The target is a DUF4404 family protein from Methylococcaceae; the sequence shown may be one domain of it.

Target sequence: MSQQKLNDVIHELKNQIASLEVSDAQAKQKLQSLVEGLEEKLRSPADAGHHHGLVEEVRDSVEHFEVEHPRITAILNDLMMTLSNMGI

Starting binder sequence: SREIERLARRERRIREELVGEARRLLRRVRDPRKRRRYAFNIDVLDFVLRYLGRRLARVDPDDREPIRDLDRKIDEAEEFLRELIRLIA

Folding the sequences together gives this model.
């Protein structure tokens, strides 16, 4: 169940990345890098060190994007919940 | 905006009472790996709840869908936090 949730959130995040304007190139690169890490998490779910680092990266992204990209931030917050639940 | 005020009070109550309870229970956990894992998840839930509170302060009171979405997310955070408390206890 959590893997399906993670896959769904990744899909939604990819849709938002595709909608970013050219002026958001740095945001796009940061989010694409995050998607790569999430897809790697799907392939290797048991790595606790990777898991915690990934969650911290998502948290930093929430703080970074909260003012200018509220929809992306909402997805990132859902992602934090999903990842945290998987790590219990 | 009665609904927003209710949700904001609920978010604050969950954070003050349940995160507080989880942190108090955490002090009894001897296994350092469990203690680190639980502490990490408690901190994530605290962050999530504070974010949801900030969203409630900015939401358009006439736009019902974002408000219902925040209600669901607060419910999910509470459910996870209560589960975490049961695991720690």
């Amino acid at each position: 169940m959590s893997q399906q949730k993670l896959n769904d959130v990744i899909h939604e995040l990819k849709n938002q990345i595709a909608s970013l304007e050219v002026s958001d190139a740095q945001a796009k690169q940061k989010l694409q890098s995050l998607v790569e890490g999430l897809e790697e998490k799907l392939r290797s779910p048991a790595d606790a060190g990777h898991h915690h680092g990934l969650v911290e990266e998502v948290r930093d992204s929430v703080e970074h994007f909260e003012v200018e990209h509220p929809r992306i931030t909402a997805i990132l917050n859902d992602l934090m919940m999903t990842l945290s639940n998987m790590g219990i | 905006s009665r609904e927003i005020e209710r949700l904001a009070r609920r978010e604050r109550r969950i954070r003050e009472e349940l995160v507080g309870e989880a942190r108090r229970l955490l002090r009894r956990v001897r296994d350092p790996r469990k203690r680190r894992r639980y502490a990490f998840n408690i901190d994530v839930l605290d962050f999530v709840l504070r974010y949801l509170g900030r969203r409630l302060a900015r939401v358009d009171p006439d736009d019902r869908e974002p408000i219902r979405d925040l209600d669901r997310k607060i419910d999910e955070a509470e459910e996870f936090l209560r589960e975490l408390i049961r695991l720690i206890a």

The structures and effects described here are computed by a structure prediction model and its view of the interface, and no experiment has confirmed any of them.

## Mutant 1: Y51H and L87I

Two changes are made to the binder, Y51H in helix 2 and L87I in helix 3. The predicted outcome for binding is a steep decline, and the parent sequence stays as it is. Tyr51 packs on the target's Glu66, Thr73 and Asn77, and its side chain hydrogen-bonds to the backbone of Ala74. His51 reaches Val62, Glu66 and Asn77, with a hydrogen bond to Asn77, but loses Thr73 and the Ala74 backbone. Ile87 packs on the target's Ile88, which Leu87 only grazes. The smaller histidine ring probably fills this site less well, although the paired mutations cannot be separated here.

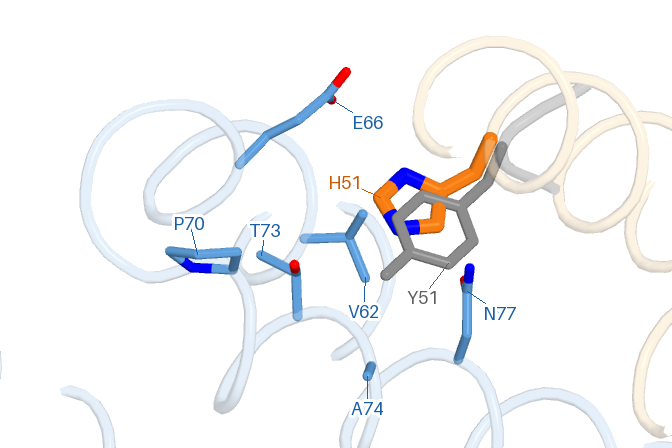
Y51H, with the old side chain in gray, the new one in orange and target residues including Glu66, Thr73, Ala74 and Asn77 in blue. Each close-up shows one of several predicted models, with close polar atoms joined by dashes; the description keeps to bonds found in a majority of the models.

## Mutant 2: V48S and F80M

With V48S in helix 2 and F80M in helix 3, the binder is predicted to hold the target more firmly, and both mutations enter the parent sequence. Val48 packs on the target's Asn77 and Met81. Ser48 keeps Met81 and replaces the packing on Asn77 with a hydrogen bond. Phe80 covers the target's Met81, Ser84, Asn85 and Ile88, whereas Met80 packs on only Met81 and Asn85. A polar side chain plausibly suits Asn77 better than valine does, but the pair leaves the credit unassigned.

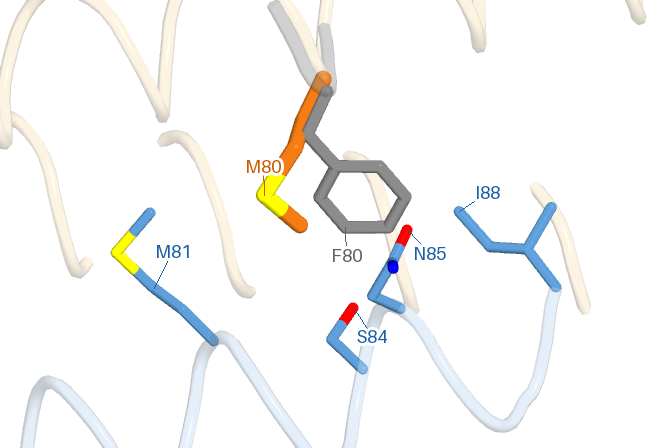
F80M, shown with the target's Met81, Ser84, Asn85 and Ile88.

## Mutant 3: L45V and D69H

With L45V in helix 2 and D69H in helix 3, the overall complex seems more tightly bound in the model, and both mutations are carried forward. Leu45 has no lasting contact with the target in the parent sequence, while Val45 packs on the target's Met81. Asp69 is also without a steady partner; His69 comes just within reach of the target's Ala74 and Asp78. Nearby, the binder's Lys73 now packs on Asp78 but also sits close to the target's Lys5, a like charge. Removing a negative charge from the neighborhood of Asp78 may help, though either mutation could be responsible.

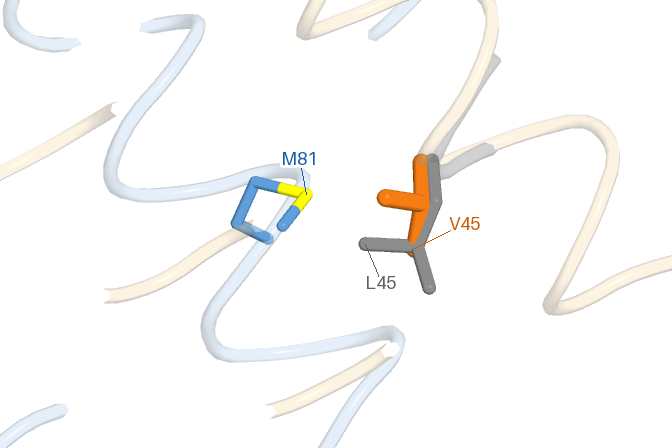
L45V, shown with the target's Met81.

## Mutant 4: M80F

The mutation M80F, in helix 3, leaves the binder binding the target about as readily as before, according to the prediction. The parent sequence keeps Met80. That methionine packs on the target's Ser84, Asn85 and Ile88; Phe80 covers the same residues and adds Met81. Both side chains are large and hydrophobic, which probably explains why they are interchangeable. Since this mutation restores the starting residue at little cost, F80M may not have been the main source of the gain seen with V48S.

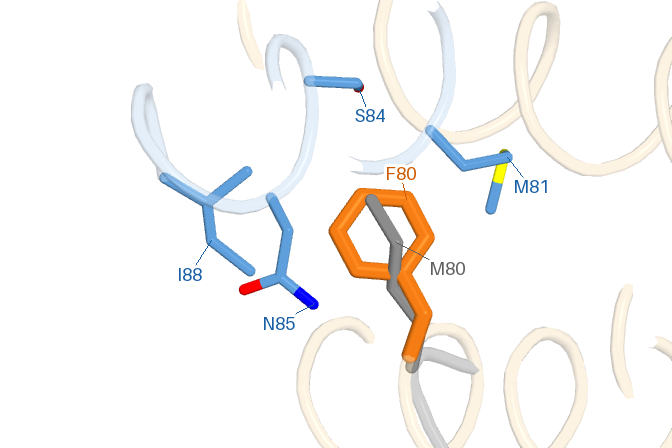
M80F, shown with the target's Met81, Ser84, Asn85 and Ile88.

## Mutant 5: L84G

For L84G, in helix 3, predicted target affinity is similar to that of the parent sequence, which is retained. Leu84 packs on the target's Ile88, and Gly84, having no side chain, makes no steady contact. The binder's Met80 shifts as well, gaining the target's Met81 while losing Ser84 and Ile88. The Leu84 contact therefore seems to contribute little to binding. Glycine generally loosens helices, however, and this comparison says nothing about the binder's folding.

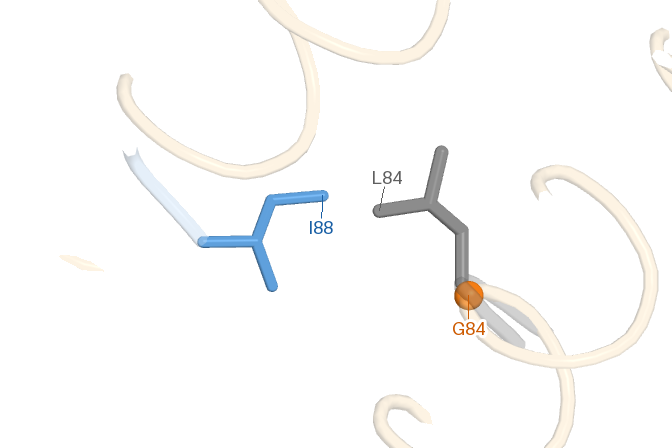
L84G, shown with the target's Ile88.

## Mutant 6: V45I

On this prediction, V45I in helix 2 would make binding no different, and Val45 remains in the parent sequence. Valine and isoleucine both pack on the target's Met81. Around them, the binder's Met80 moves onto Met81 and away from Ser84 and Ile88, and Leu84 also loses Ile88. The two side chains are both branched and hydrophobic, so the extra carbon of isoleucine probably adds little.

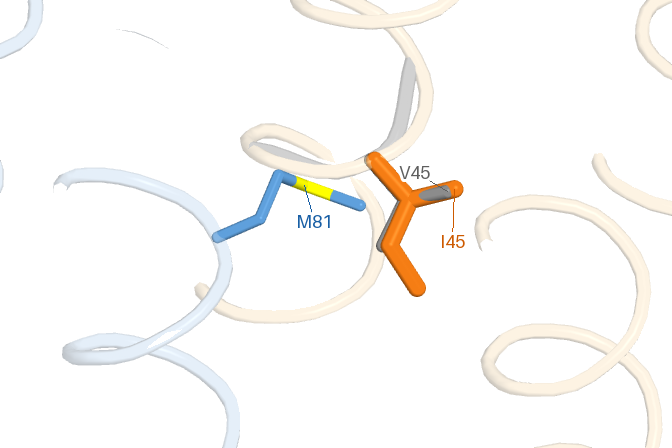
V45I, shown with the target's Met81.

## Mutant 7: V44F and L87I

Two changes are made to the binder, V44F in helix 2 and L87I in helix 3. The predicted outcome for binding is a large decline, and neither is kept. Val44 packs on the target's Val55, Met80 and Ser84. Phe44 holds Val55 and Met80 and adds Glu56 and Arg59, but gives up Ser84. Its neighbors suffer too: Phe40 loses Glu56 and Val45 loses Met81. Ile87 grazes the target's Ile88 just as Leu87 does. The likely problem is size, with the bulky ring displacing side chains beside it, although V44F is not tested alone.

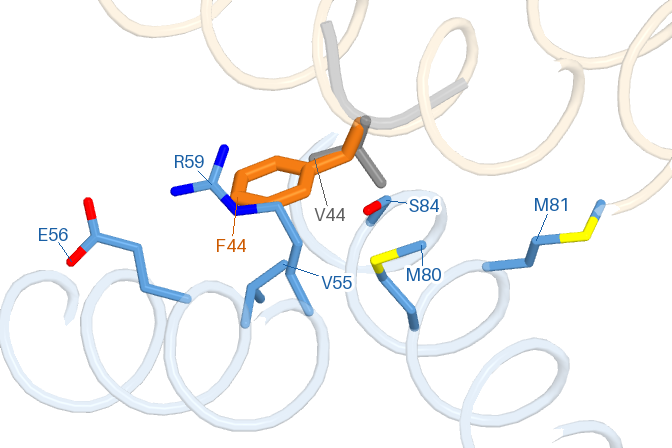
V44F, shown with the target's Val55, Glu56, Arg59, Met80, Met81 and Ser84.

## Mutant 8: R54E and K73L

With R54E in helix 2 and K73L in helix 3, the binder is predicted to hold the target far less firmly, and the parent sequence is unchanged. Arg54 forms a salt bridge with the target's Glu66; Glu54 puts a like charge there instead. Lys73 has a salt bridge with the target's Asp78 but lies near Lys5, while Leu73 packs on Asp78 and Met81. Tyr51 gains a hydrogen bond to the target's Thr73 but no longer packs on Glu66. Repulsion at Glu66 is a plausible cause, though the loss of the lysine's charge could contribute.

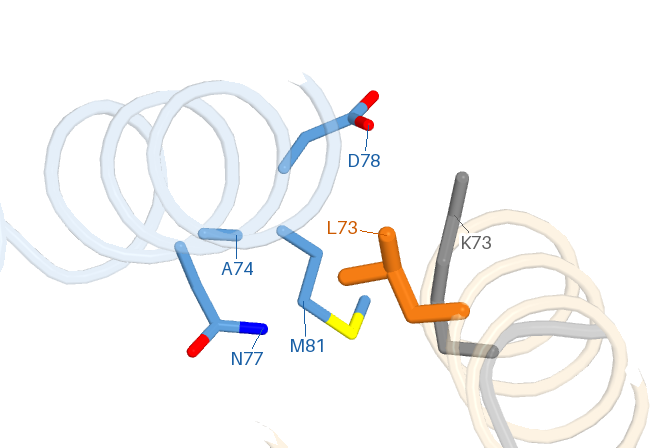
K73L, shown with the target's Ala74, Asn77, Asp78 and Met81.

## Mutant 9: F47K and K73Y

With F47K in helix 2 and K73Y in helix 3, the overall complex seems much more loosely bound in the model, and both mutations are dropped. In the parent sequence, Phe47 packs on the target's Arg59, Val62, Glu63 and Met80, and Lys73 pairs with Asp78. For the mutant, the prediction does not settle on a reliable placement of either new side chain, so there are no new contacts to interpret. A charged lysine is probably a poor replacement for an aromatic ring packed against Val62 and Met80, but the share due to K73Y is unknown.

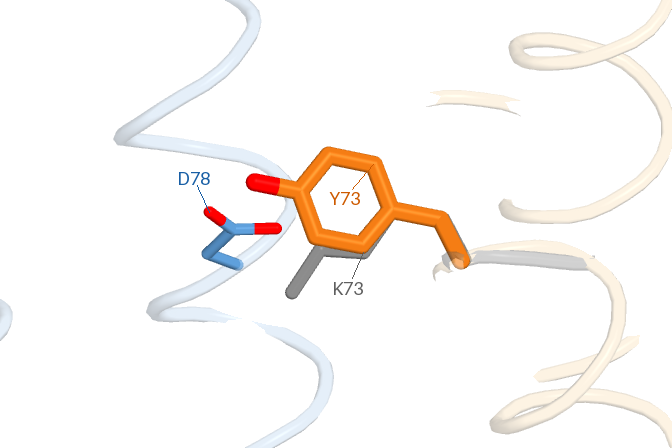
K73Y, laid onto the earlier design's pose and shown with the target's Asp78.

## Mutant 10: K73S

The mutation K73S, in helix 3, gives a binder that is predicted to bind the target more readily, and Ser73 joins the parent sequence. Lys73 forms a salt bridge with the target's Asp78 but sits close to the like-charged Lys5. Ser73 makes only slight contact with Asn77 and Asp78. The binder's His69 takes over part of the site, packing on Ala74 and Asp78 and hydrogen-bonding to Asp78. Relief from the repulsion at Lys5 may outweigh the lost salt bridge.

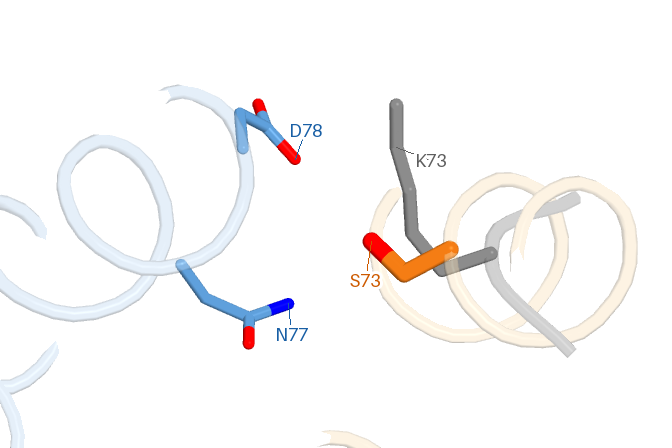
K73S, shown with the target's Asn77 and Asp78.

## Mutant 11: F40H and R55A

For F40H and R55A, both in helix 2, predicted target affinity is similar to that of the parent sequence, which stands. Phe40 packs on the target's His52, Val55 and Glu56, whereas His40 keeps only His52. Arg55 just brushes the target's Pro70, and Ala55 has no steady contact. Elsewhere, the binder's Arg58 gains a salt bridge with the target's Glu66, and Ser73 gains a hydrogen bond to Asp78. These new polar contacts may offset the packing lost at position 40.

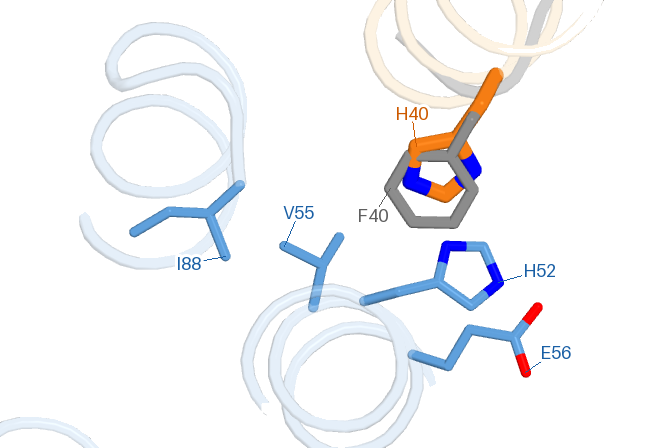
F40H, shown with the target's His52, Val55, Glu56 and Ile88.

## Mutant 12: L87V

On this prediction, L87V in helix 3 would make binding no different, and Leu87 is retained. Leu87 has only a marginal contact with the target's Ile88, and the shorter Val87 has none that lasts. With so little at stake in the parent sequence, trimming the side chain probably costs little.

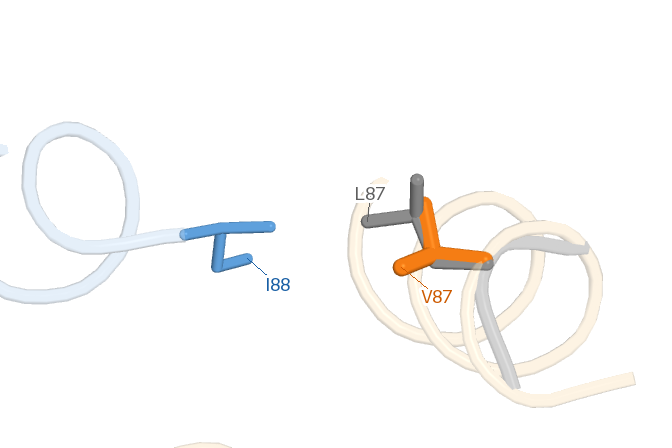
L87V, shown with the target's Ile88.

## Mutant 13: R37K and L87I

Two changes are made to the binder, R37K in helix 2 and L87I in helix 3. The predicted outcome for binding is no real change, and neither is adopted. Arg37 lightly touches the target's His52 and Gly87; Lys37 does the same and also reaches Ile88. Ile87 stays at the margin of Ile88, as Leu87 does. Keeping the positive charge at position 37 probably preserves what little that residue offers. L87I is harmless in this pairing, which makes it a less likely cause of the losses seen alongside Y51H and V44F.

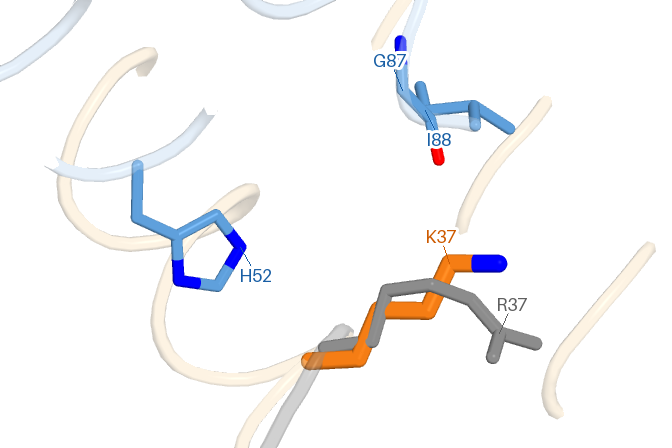
R37K, shown with the target's His52, Gly87 and Ile88.

## Mutant 14: F47M and L52V

With F47M and L52V, both in helix 2, the binder is predicted to hold the target less firmly, and the parent sequence is kept. Phe47 packs on the target's Arg59, Val62, Glu63 and Met80, but Met47 retains only Arg59. Val52 grazes the target's Asn77 much as Leu52 does. The loss of the broad aromatic face at position 47 is the more likely cause, since the contact at position 52 hardly changes.

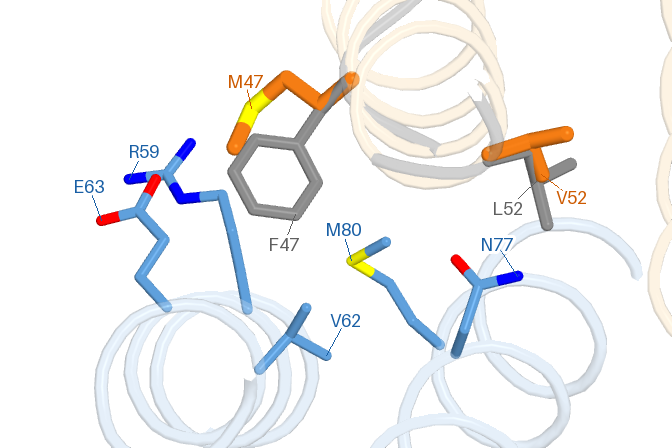
F47M and L52V, shown with the target's Arg59, Val62, Glu63, Asn77 and Met80.

## Mutant 15: R54K

With R54K, in helix 2, the overall complex seems just as tightly bound in the model, and Arg54 stays. Arginine and lysine both form a salt bridge with the target's Glu66. The binder's His69 loses its packing on Asp78, with no clear effect on the outcome. Positive charge, more than the exact side chain, appears to be what matters at this position.

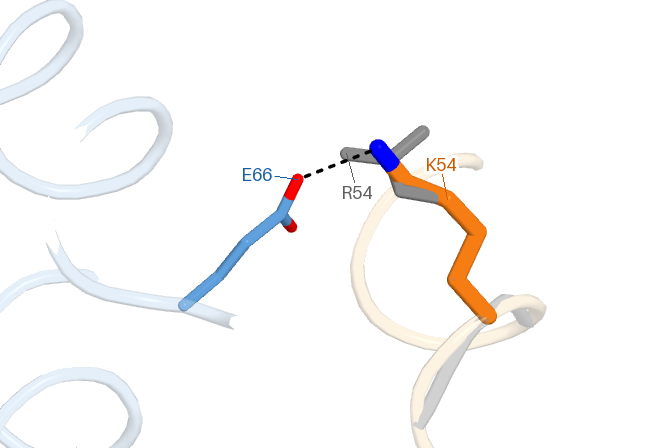
R54K, shown with the target's Glu66.

## Mutant 16: F40Y and F47N

The mutations F40Y and F47N, both in helix 2, give a binder that is predicted to bind the target far less readily, and the parent sequence is unchanged. Phe40 packs on the target's His52, Val55 and Glu56, and Phe47 on Arg59, Val62, Glu63 and Met80. Neither replacement settles into a dependable position in the model, so the contacts cannot explain the result. Asparagine is small and polar, and probably a poor substitute for Phe47, but F40Y may also contribute.

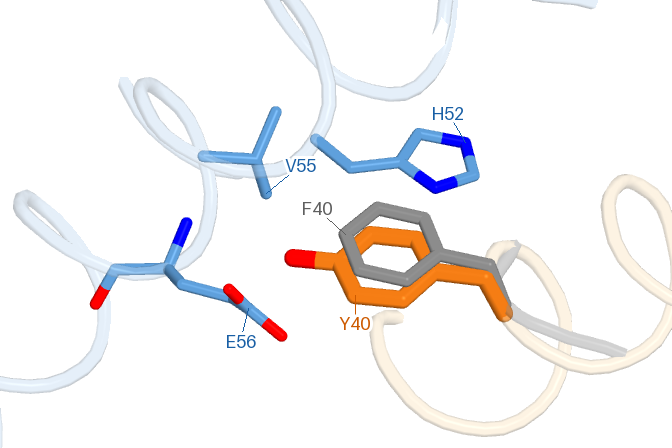
F40Y, laid onto the earlier design's pose and shown with the target's His52, Val55 and Glu56.

## Final sequence

The best design is the parent sequence as it stands after K73S. It carries L45V, V48S, D69H, K73S and F80M, and is predicted to bind far better than the starting sequence.

Final binder sequence: SREIERLARRERRIREELVGEARRLLRRVRDPRKRRRYAFNIDVVDFSLRYLGRRLARVDPDDREPIRHLDRSIDEAEEMLRELIRLIA

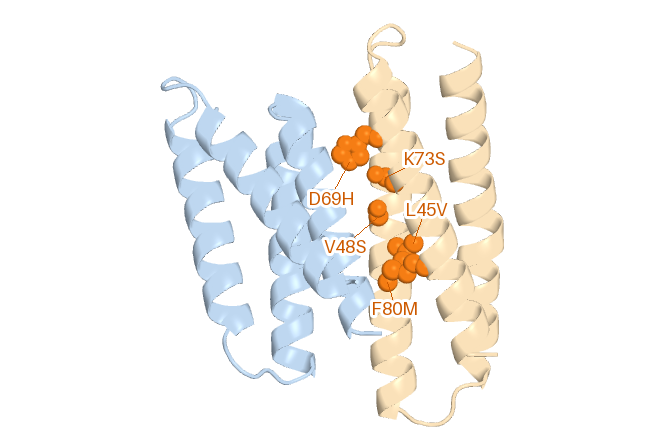
The whole final complex, with the target in pale blue, the binder in pale orange and the side chains that differ from the start as orange spheres.

## What this target favors in a binder

The predictions favor a hydrophobic helix 2 with polar contacts beside it. Phe47 is the clearest anchor, on the target's Arg59, Val62, Glu63 and Met80: lysine, methionine and asparagine all accompany losses there, though never as single mutations. Position 44 favors a compact valine, and phenylalanine is best avoided. Position 45 accepts valine or isoleucine against Met81.

Tyr51 combines aromatic packing with a hydrogen bond to the Ala74 backbone, and histidine appears to be a poor substitute. Position 54 needs a positive charge facing Glu66; arginine and lysine serve equally, while glutamate is a likely liability. Ser48 offers a hydrogen bond to Asn77, although its benefit is seen only together with F80M.

In helix 3, serine is favored over lysine at position 73, near both Lys5 and Asp78. His69 contacts Asp78, but its own contribution is not isolated. Position 80 accepts methionine or phenylalanine. Positions 84 and 87, near Ile88, tolerate change and offer little leverage, as does position 37 when its positive charge is kept. Position 40 is less settled, since histidine is tolerated alongside R55A while tyrosine appears only in a mutant that fares badly.